# A minibinder along the strand and helix of a Mop domain-containing protein

A tryptophan marked the site on this Mop domain-containing protein. It sat on a strand whose backbone was open for pairing, beside a helical surface that ran from tyrosines and leucines to a cluster of acidic residues.

Target sequence: MHTSGKKYESRYKPWLEHKGKAILGEGRAKLLRAIHDSHSIRNAAKTLSIPYRSAWEHIRKIEKAIGSPVVKTHRGGAKGGGGAELTEEGARVLREYERYEQYLSSLSADEDYWEALDMKISARNKISGVVKAIEKGGVAASVKIEVSTPTIITALITRDAVDALDLKKGDYVEAVIKATEVMVSKE

Starting 68-residue minibinder: RRLADRVRRHWEHLARRLARRARPPLSVEFTFRVDDDDDDDELESAVRDVQLRFEDQPFNVRFVIEKV

Folding the sequences together gives this model.
Amino acid sequence: MHTSGKKYESRYKPWLEHKGKAILGEGRAKLLRAIHDSHSIRNAAKTLSIPYRSAWEHIRKIEKAIGSPVVKTHRGGAKGGGGAELTEEGARVLREYERYEQYLSSLSADEDYWEALDMKISARNKISGVVKAIEKGGVAASVKIEVSTPTIITALITRDAVDALDLKKGDYVEAVIKATEVMVSKE
Amino acid sequence: RRLADRVRRHWEHLARRLARRARPPLSVEFTFRVDDDDDDDELESAVRDVQLRFEDQPFNVRFVIEKV
């Protein structure tokens, strides 16, 4: 399995924000995770290779964006540094960010499977018909096509959707397709 | 031409599935980094098409082409 030689790279960057203010993205989430795991802002900063002062600056920016504390501290021993832990609000926003990142990561991992399946399904959903009307607007046009023969449409949906609808062979259903998802091809 | 189609399909696939779960306060930026010599017009068309398709989502999403 070898992927070297690619000339392009796909990336995603999730973050949480409120009214245009960033709450946390990857960097700040790693900081909160490291504080949670080590119970120490100083050790978390060391793990992330940032100055201790920078770690506090990030924490305060998160707290300003949310309007409540996300870290609580207690006094340490003679060496200073003390202990730290996330507040309930800090843990909540960290979990929310990590859930989205994990979901995006899993979607990216399925990329080859989905592309192959989507290619297979796209090749199978060809519906023949006669153009009945064309209405041209400024940059867009509406095309109405009359379909008069029995046609099999293949839909890719989740297993959970099948279960939720209690779909069974023989059920009467509607295939729902947005007008903007319909392409027109002519030979 | 193939690259623009791949970018369009890739982003539509990811964003459609994300939209099933995504809610405020989530924002996401999807970036596709490509060689500087690729055709800008077709890539820009793909960005516009995808951005328009996801304009009314309940979360902020943005699509960016970066040249190396």

The binder laid its first strand along the target's strand and its helix against the helical surface. Each mutant carried two changes to the binder and was compared with the working design, the best so far. All structures and binding effects here were model predictions, not experimental findings.

## The paired strand and the helix beside it

The first mutant changed L to A at position 26 and V to L at position 34. L26 had rested on target Y100, while V34 only grazed target K7 and Y8. The calculation strongly disfavored the pair and gave no reliable complex. Alanine may have left Y100 poorly covered, though the change at 34 could also have contributed.

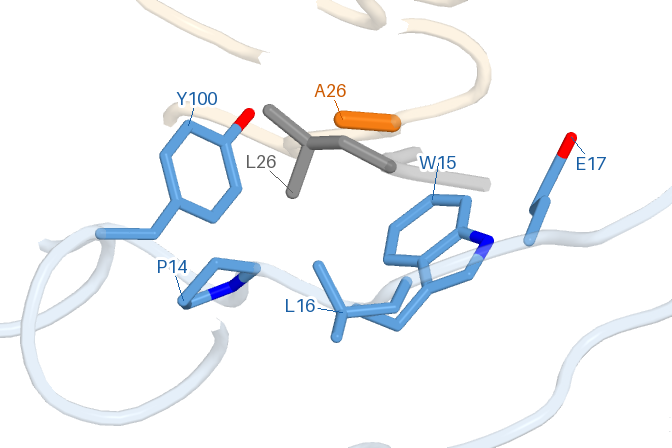
L to A at position 26 near target W15, L16 and Y100, with the old side chain gray, the new one orange and target residues blue. Each close-up shows one of several predicted models, with close polar atoms joined by dashes; some don't hold up in repeat predictions, and the text doesn't count them.

Next came H to R at position 10 and L to M at position 14. H10 had hydrogen-bonded to target S10 and touched E111, and L14 had leaned on target L107. This mutant ranked better and became the working design. R10 added a hydrogen bond to target S108 and salt bridges to D112 and E115, while M14 spread across L107, S108 and E111. A long cation plausibly suited the acidic cluster, but the flexible methionine may have shared the credit.

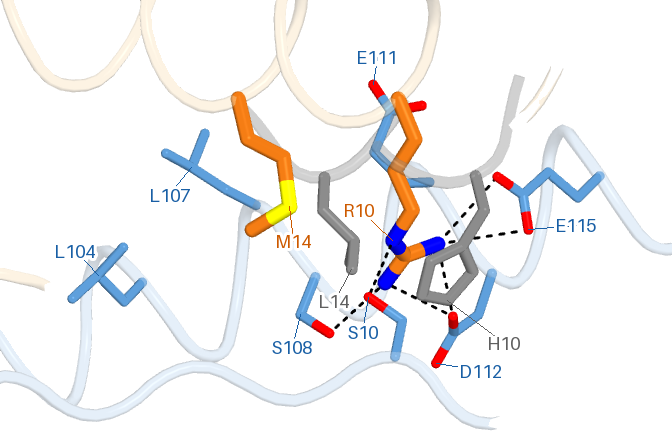
H to R at position 10 and L to M at position 14, with target S10, L107, S108, D112 and E115.

On the strand, F to Q at position 32 was combined with R to E at position 33. F32 had lain against target Y8 and S10, and R33 had paired its backbone with target E9, close to the like charge of R11. The combination was predicted to be severely damaging. With no trustworthy pose to inspect, the cause remained open.

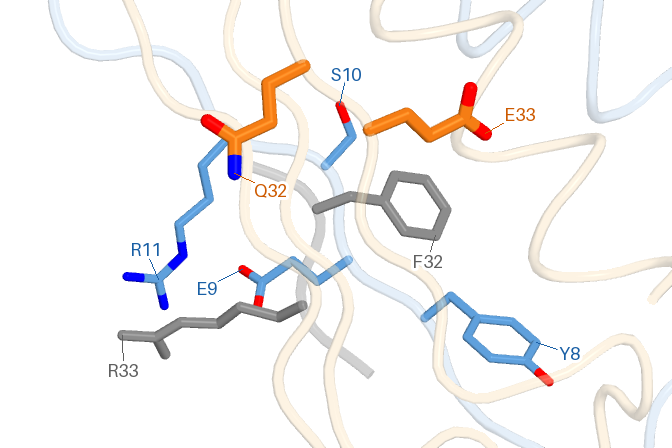
F to Q at position 32 and R to E at position 33, overlaid on the earlier pose, with target Y8, E9, S10 and R11.

Another mutant changed H to Y at position 13, which had touched target E111, and D to P at position 35, which had brushed target K7. It ranked worse. Y13 hydrogen-bonded to target D110 and P35 settled on K7 and Y8, but binder R17 lost its salt bridge to D110. The tyrosine may have displaced a better partner for that carboxylate.

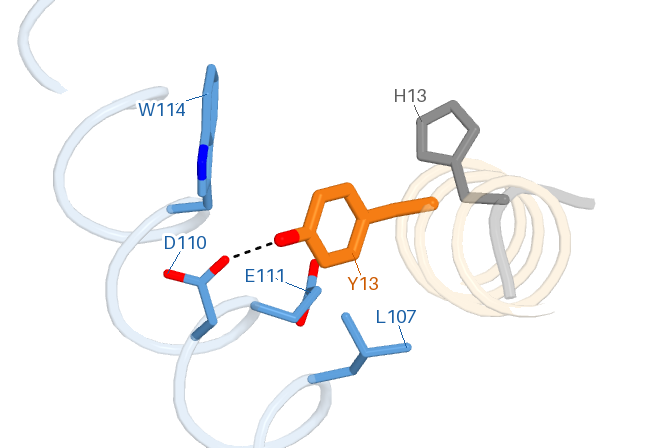
H to Y at position 13, with target L107, D110, E111 and W114.

R to K at position 9 came with F to V at position 30. R9 had scarcely reached target D118, whereas F30 had packed between target Y12 and L104. These changes were predicted to diminish binding sharply, and no dependable pose emerged. The likelier cause was valine, too short to span the target's strand and helix as the ring had.

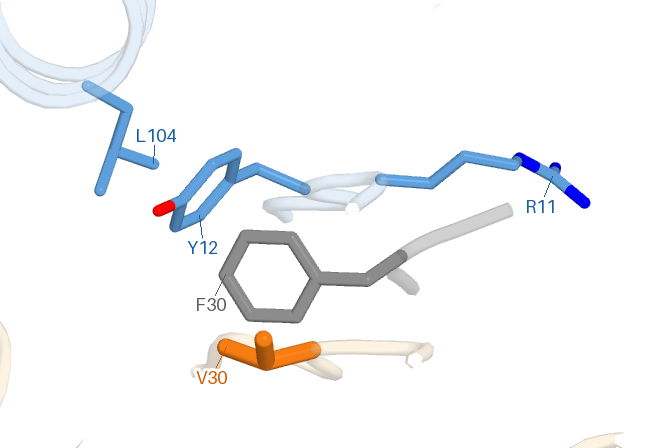
F to V at position 30, with target R11, Y12 and L104.

## The two ends of the strand

P to G at position 25 was then tried with F to Q at position 32. P25 had touched target L16 and E17 and paired with the E17 backbone, and F32 still lay on target Y8 and S10. The calculation favored this mutant, and both changes were kept. G25 preserved the backbone bond, while Q32 hydrogen-bonded to target S10 and the backbone of Y8. Further along, binder V34 paired with target K7, and binder D35 and D38 engaged Y8. Longer strand pairing probably helped, and glutamine at 32 was evidently not harmful in every setting.

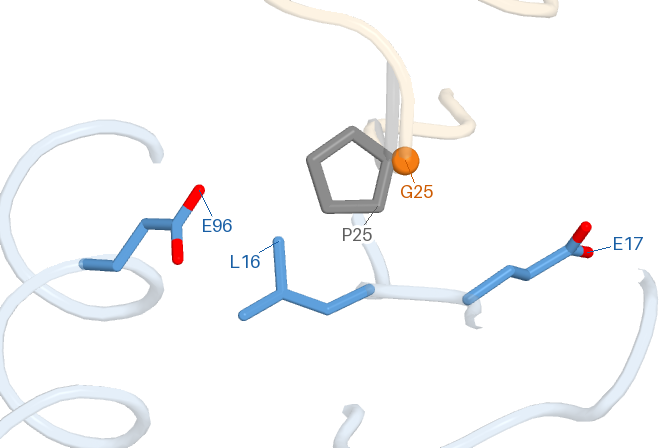
P to G at position 25, with target L16, E17 and E96.

The following mutant changed R to M at position 1, which had no lasting target contact, and D to P at position 35, which now touched target Y8 and formed a salt bridge with K7. It was predicted to boost binding and became the working design. M1 only skimmed target D118, while P35 packed on K7 and Y8 without the salt bridge. Proline may have steadied the strand's end, though the contacts did not clearly explain the gain.

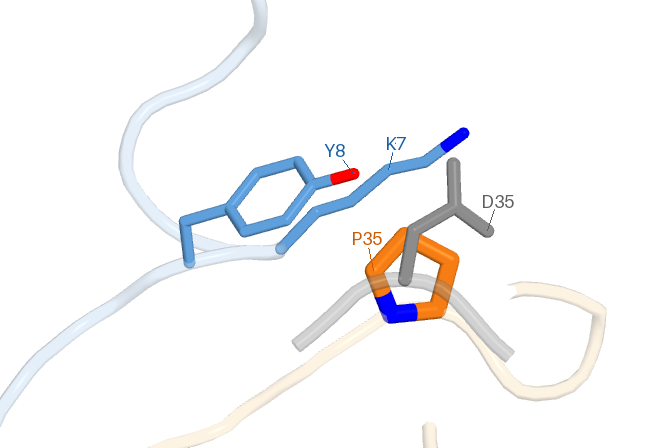
D to P at position 35, with target K7 and Y8.

## The helix and the acidic cluster

R to H at position 10 removed the arginine that engaged target S108, D112 and E115, and E to P at position 55 altered a loop with no steady target contact. The mutant ranked far worse. H10 kept only its packing on target E111, and P55 stayed clear of the target. This supported a role for arginine's reach and charge, although proline could have strained the binder.

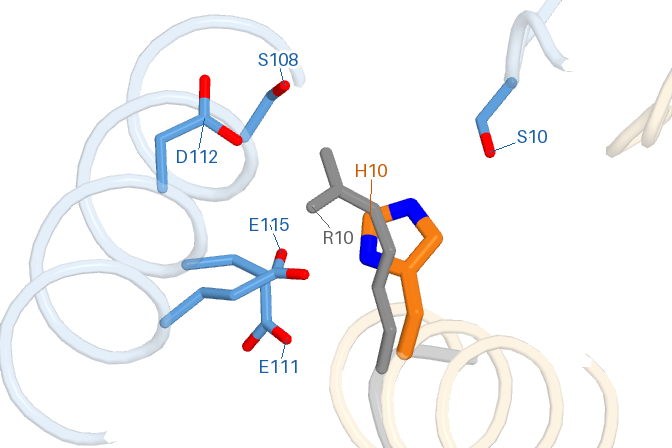
R to H at position 10, with target S10, S108, E111, D112 and E115.

M to T at position 14 was paired with R to W at position 23. M14 had covered target L107, S108 and E111, and the backbone of R23 had bonded to target Y100. The calculation heavily disfavored them. W23 kept that bond and added packing on Y100, but T14 hardly reached L107, and binder R10 lost its hold on target S10 and S108. A short, branched residue probably left the helix poorly seated.

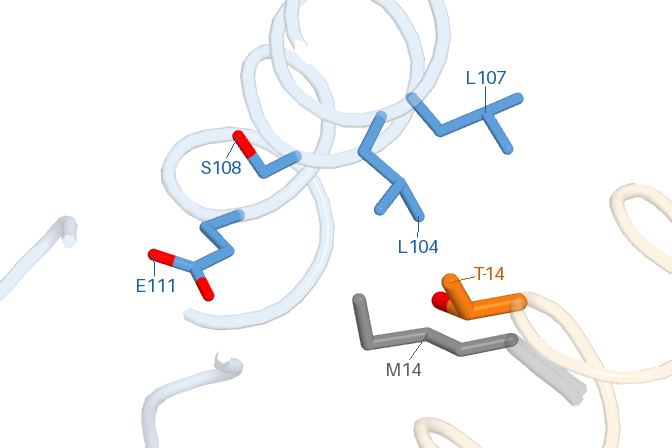
M to T at position 14, with target L104, L107, S108 and E111.

Then came H to F at position 13, where histidine was hydrogen-bonding to target E111, and A to V at position 22, which lightly touched target Y100. They were predicted to be very damaging. V22 remained marginal, F13 packed on target W114 instead, and binder R10 lost target S10, S108 and D112. As with tyrosine, a larger ring at 13 seemed to disturb neighboring polar contacts.

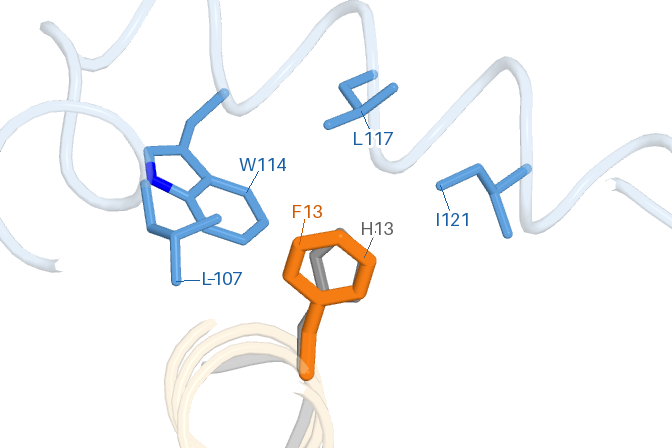
H to F at position 13, with the old binder overlaid on the new pose and target L107, W114 and L117 drawn.

## The strand's side chains and flanking contacts

P to D at position 35 replaced the proline lying on target K7 and Y8, alongside E to R at position 66, which had no persistent target contact. This mutant ranked worse. D35 packed only on Y8, and R66 found no partner. That fitted a modest preference for proline here, without isolating it.

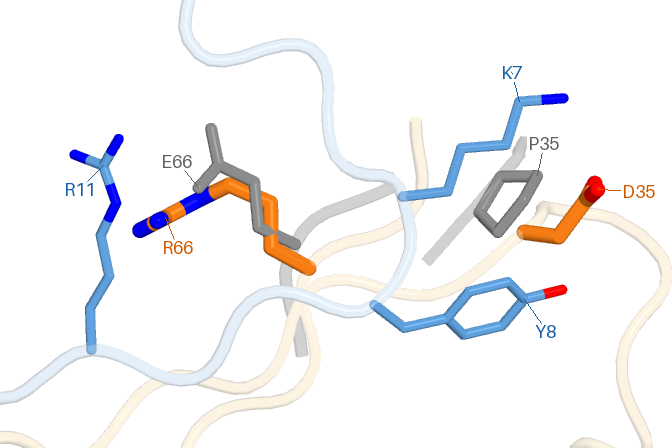
P to D at position 35 and E to R at position 66, with target K7, Y8 and R11.

R to L at position 23 was tested with S to D at position 27. R23 had its backbone bond to target Y100, while S27 paired with and packed on target W15 and hydrogen-bonded to E17. The pair was predicted to diminish binding greatly, leaving no credible pose. Aspartate beside E17 would likely trade a hydrogen bond for repulsion, though the leucine may also have hurt.

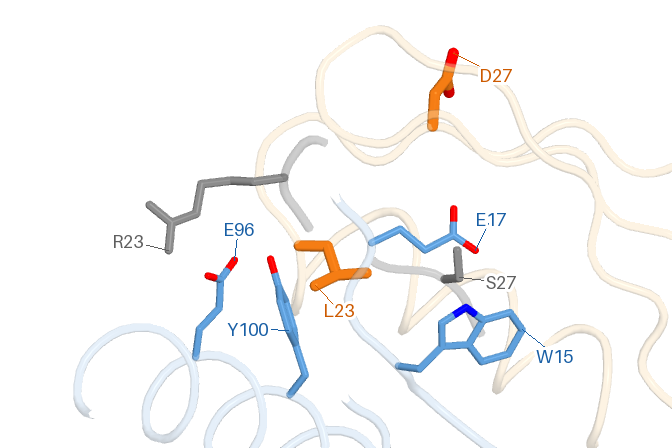
R to L at position 23 and S to D at position 27, overlaid on the earlier pose, with target W15, E17 and Y100.

The next mutant changed R to K at position 10, which bridged target D112 and E115, and G to Y at position 25, which only paired with the backbone of target E17. It was disfavored by the calculation. Y25 gained contacts with target L16 and E96, while K10 kept S108 and D112 but lost S10 and E115. Lysine's single amino group probably could not serve as many partners as arginine's guanidinium.

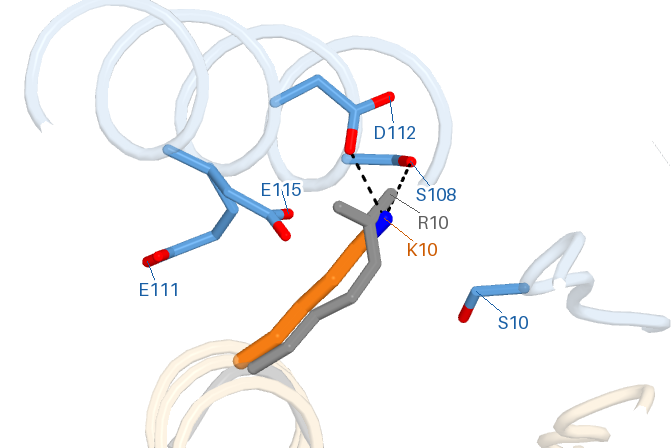
R to K at position 10, with target S10, S108, D112 and E115.

V to I at position 28 accompanied R to E at position 33. V28 had packed on target P14 and L104, and R33 now formed a salt bridge with target E9 while lying near R11. The changes were predicted to be tolerated, ranking about the same, and were not kept. I28 made the same contacts, and E33 bridged to R11 while lying near E9. With opposite target charges on hand, either sign apparently met one partner and one repulsion.

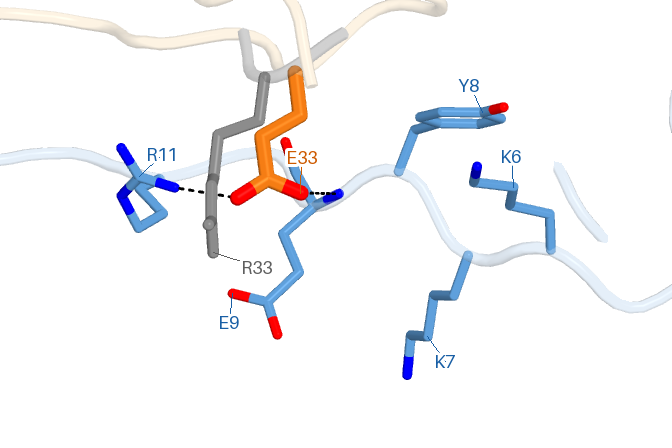
R to E at position 33, with target Y8, E9 and R11.

G to K at position 25 and D to Y at position 38 altered residues that had bonded to target E17 and Y8, respectively. The mutant ranked much worse. K25 kept the backbone bond, but Y38 made no stable contact, and binder R10 let go of target S10 and S108. Losing the bond to Y8 may have loosened that end of the interface.

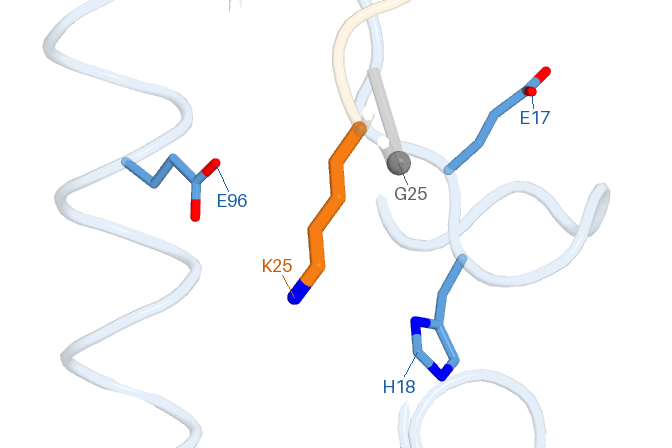
G to K at position 25, with target E17, H18 and E96.

## Along the binder's helix

L to V at position 3 came with L to D at position 18. L3 had touched target Y8, and L18 had nestled against target Y103 and L104. The calculation strongly disfavored this mutant and could not place it reliably. A carboxylate pressed into that hydrophobic patch was the most plausible cause.

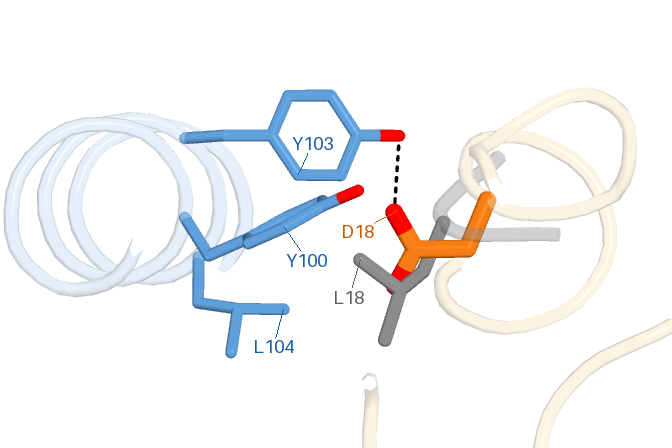
L to D at position 18, with target Y100, Y103 and L104.

R to H at position 6, which had rested on target E115, was combined with R to L at position 23, whose backbone bonded to target Y100. The pair was predicted to be highly damaging. L23 retained its bond, but H6 lost contact, and binder R10 left target S10, E111 and D112 for W114. The helix appeared to have shifted, and neither change could be blamed alone.

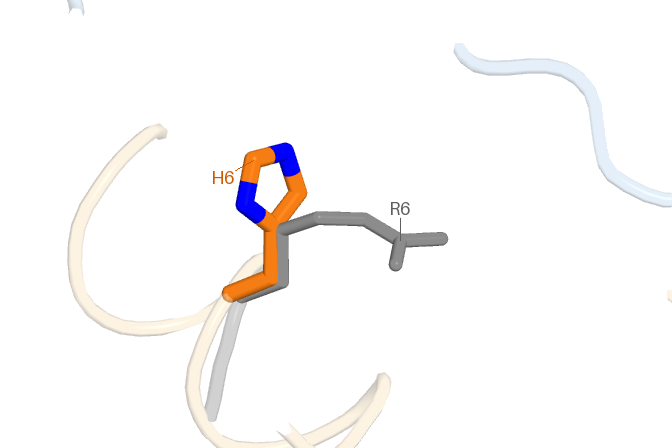
R to H at position 6, with the old binder overlaid on the new pose and no target residue near enough to draw.

## What the site asked of a binder

The best design carried M1, R10, M14, G25, Q32 and P35. It ranked far better than the start, with a confidently predicted interface.

Final sequence: MRLADRVRRRWEHMARRLARRARPGLSVEFTQRVPDDDDDDELESAVRDVQLRFEDQPFNVRFVIEKV

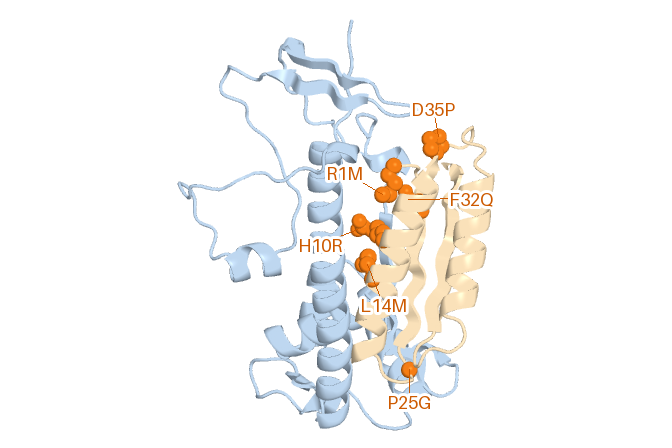
The final complex, with the target pale blue, the binder pale orange and side chains that differ from the start as orange spheres.

The predictions favored a binder strand paired with the target from E17 to K7, with glutamine at 32 bonding to target Y8 and S10, and P35 and D38 resting by Y8. They favored hydrophobic bulk at binder positions 18, 26 and 30 against target Y100, Y103, L104 and Y12, with valine or isoleucine at 28. On the binder's helix, they preferred arginine at 10 for target D112 and E115, a long nonpolar residue at 14 over target L107, and histidine at 13, leaving R17 to bridge target D110. Position 33 accepted either charge.

Since changes came in pairs, the cautions were inferences too. The predictions argued against shortening the hydrophobic anchors, placing an acid at 18 or 27, enlarging the ring at 13, or replacing the arginines at 6, 10 and 23.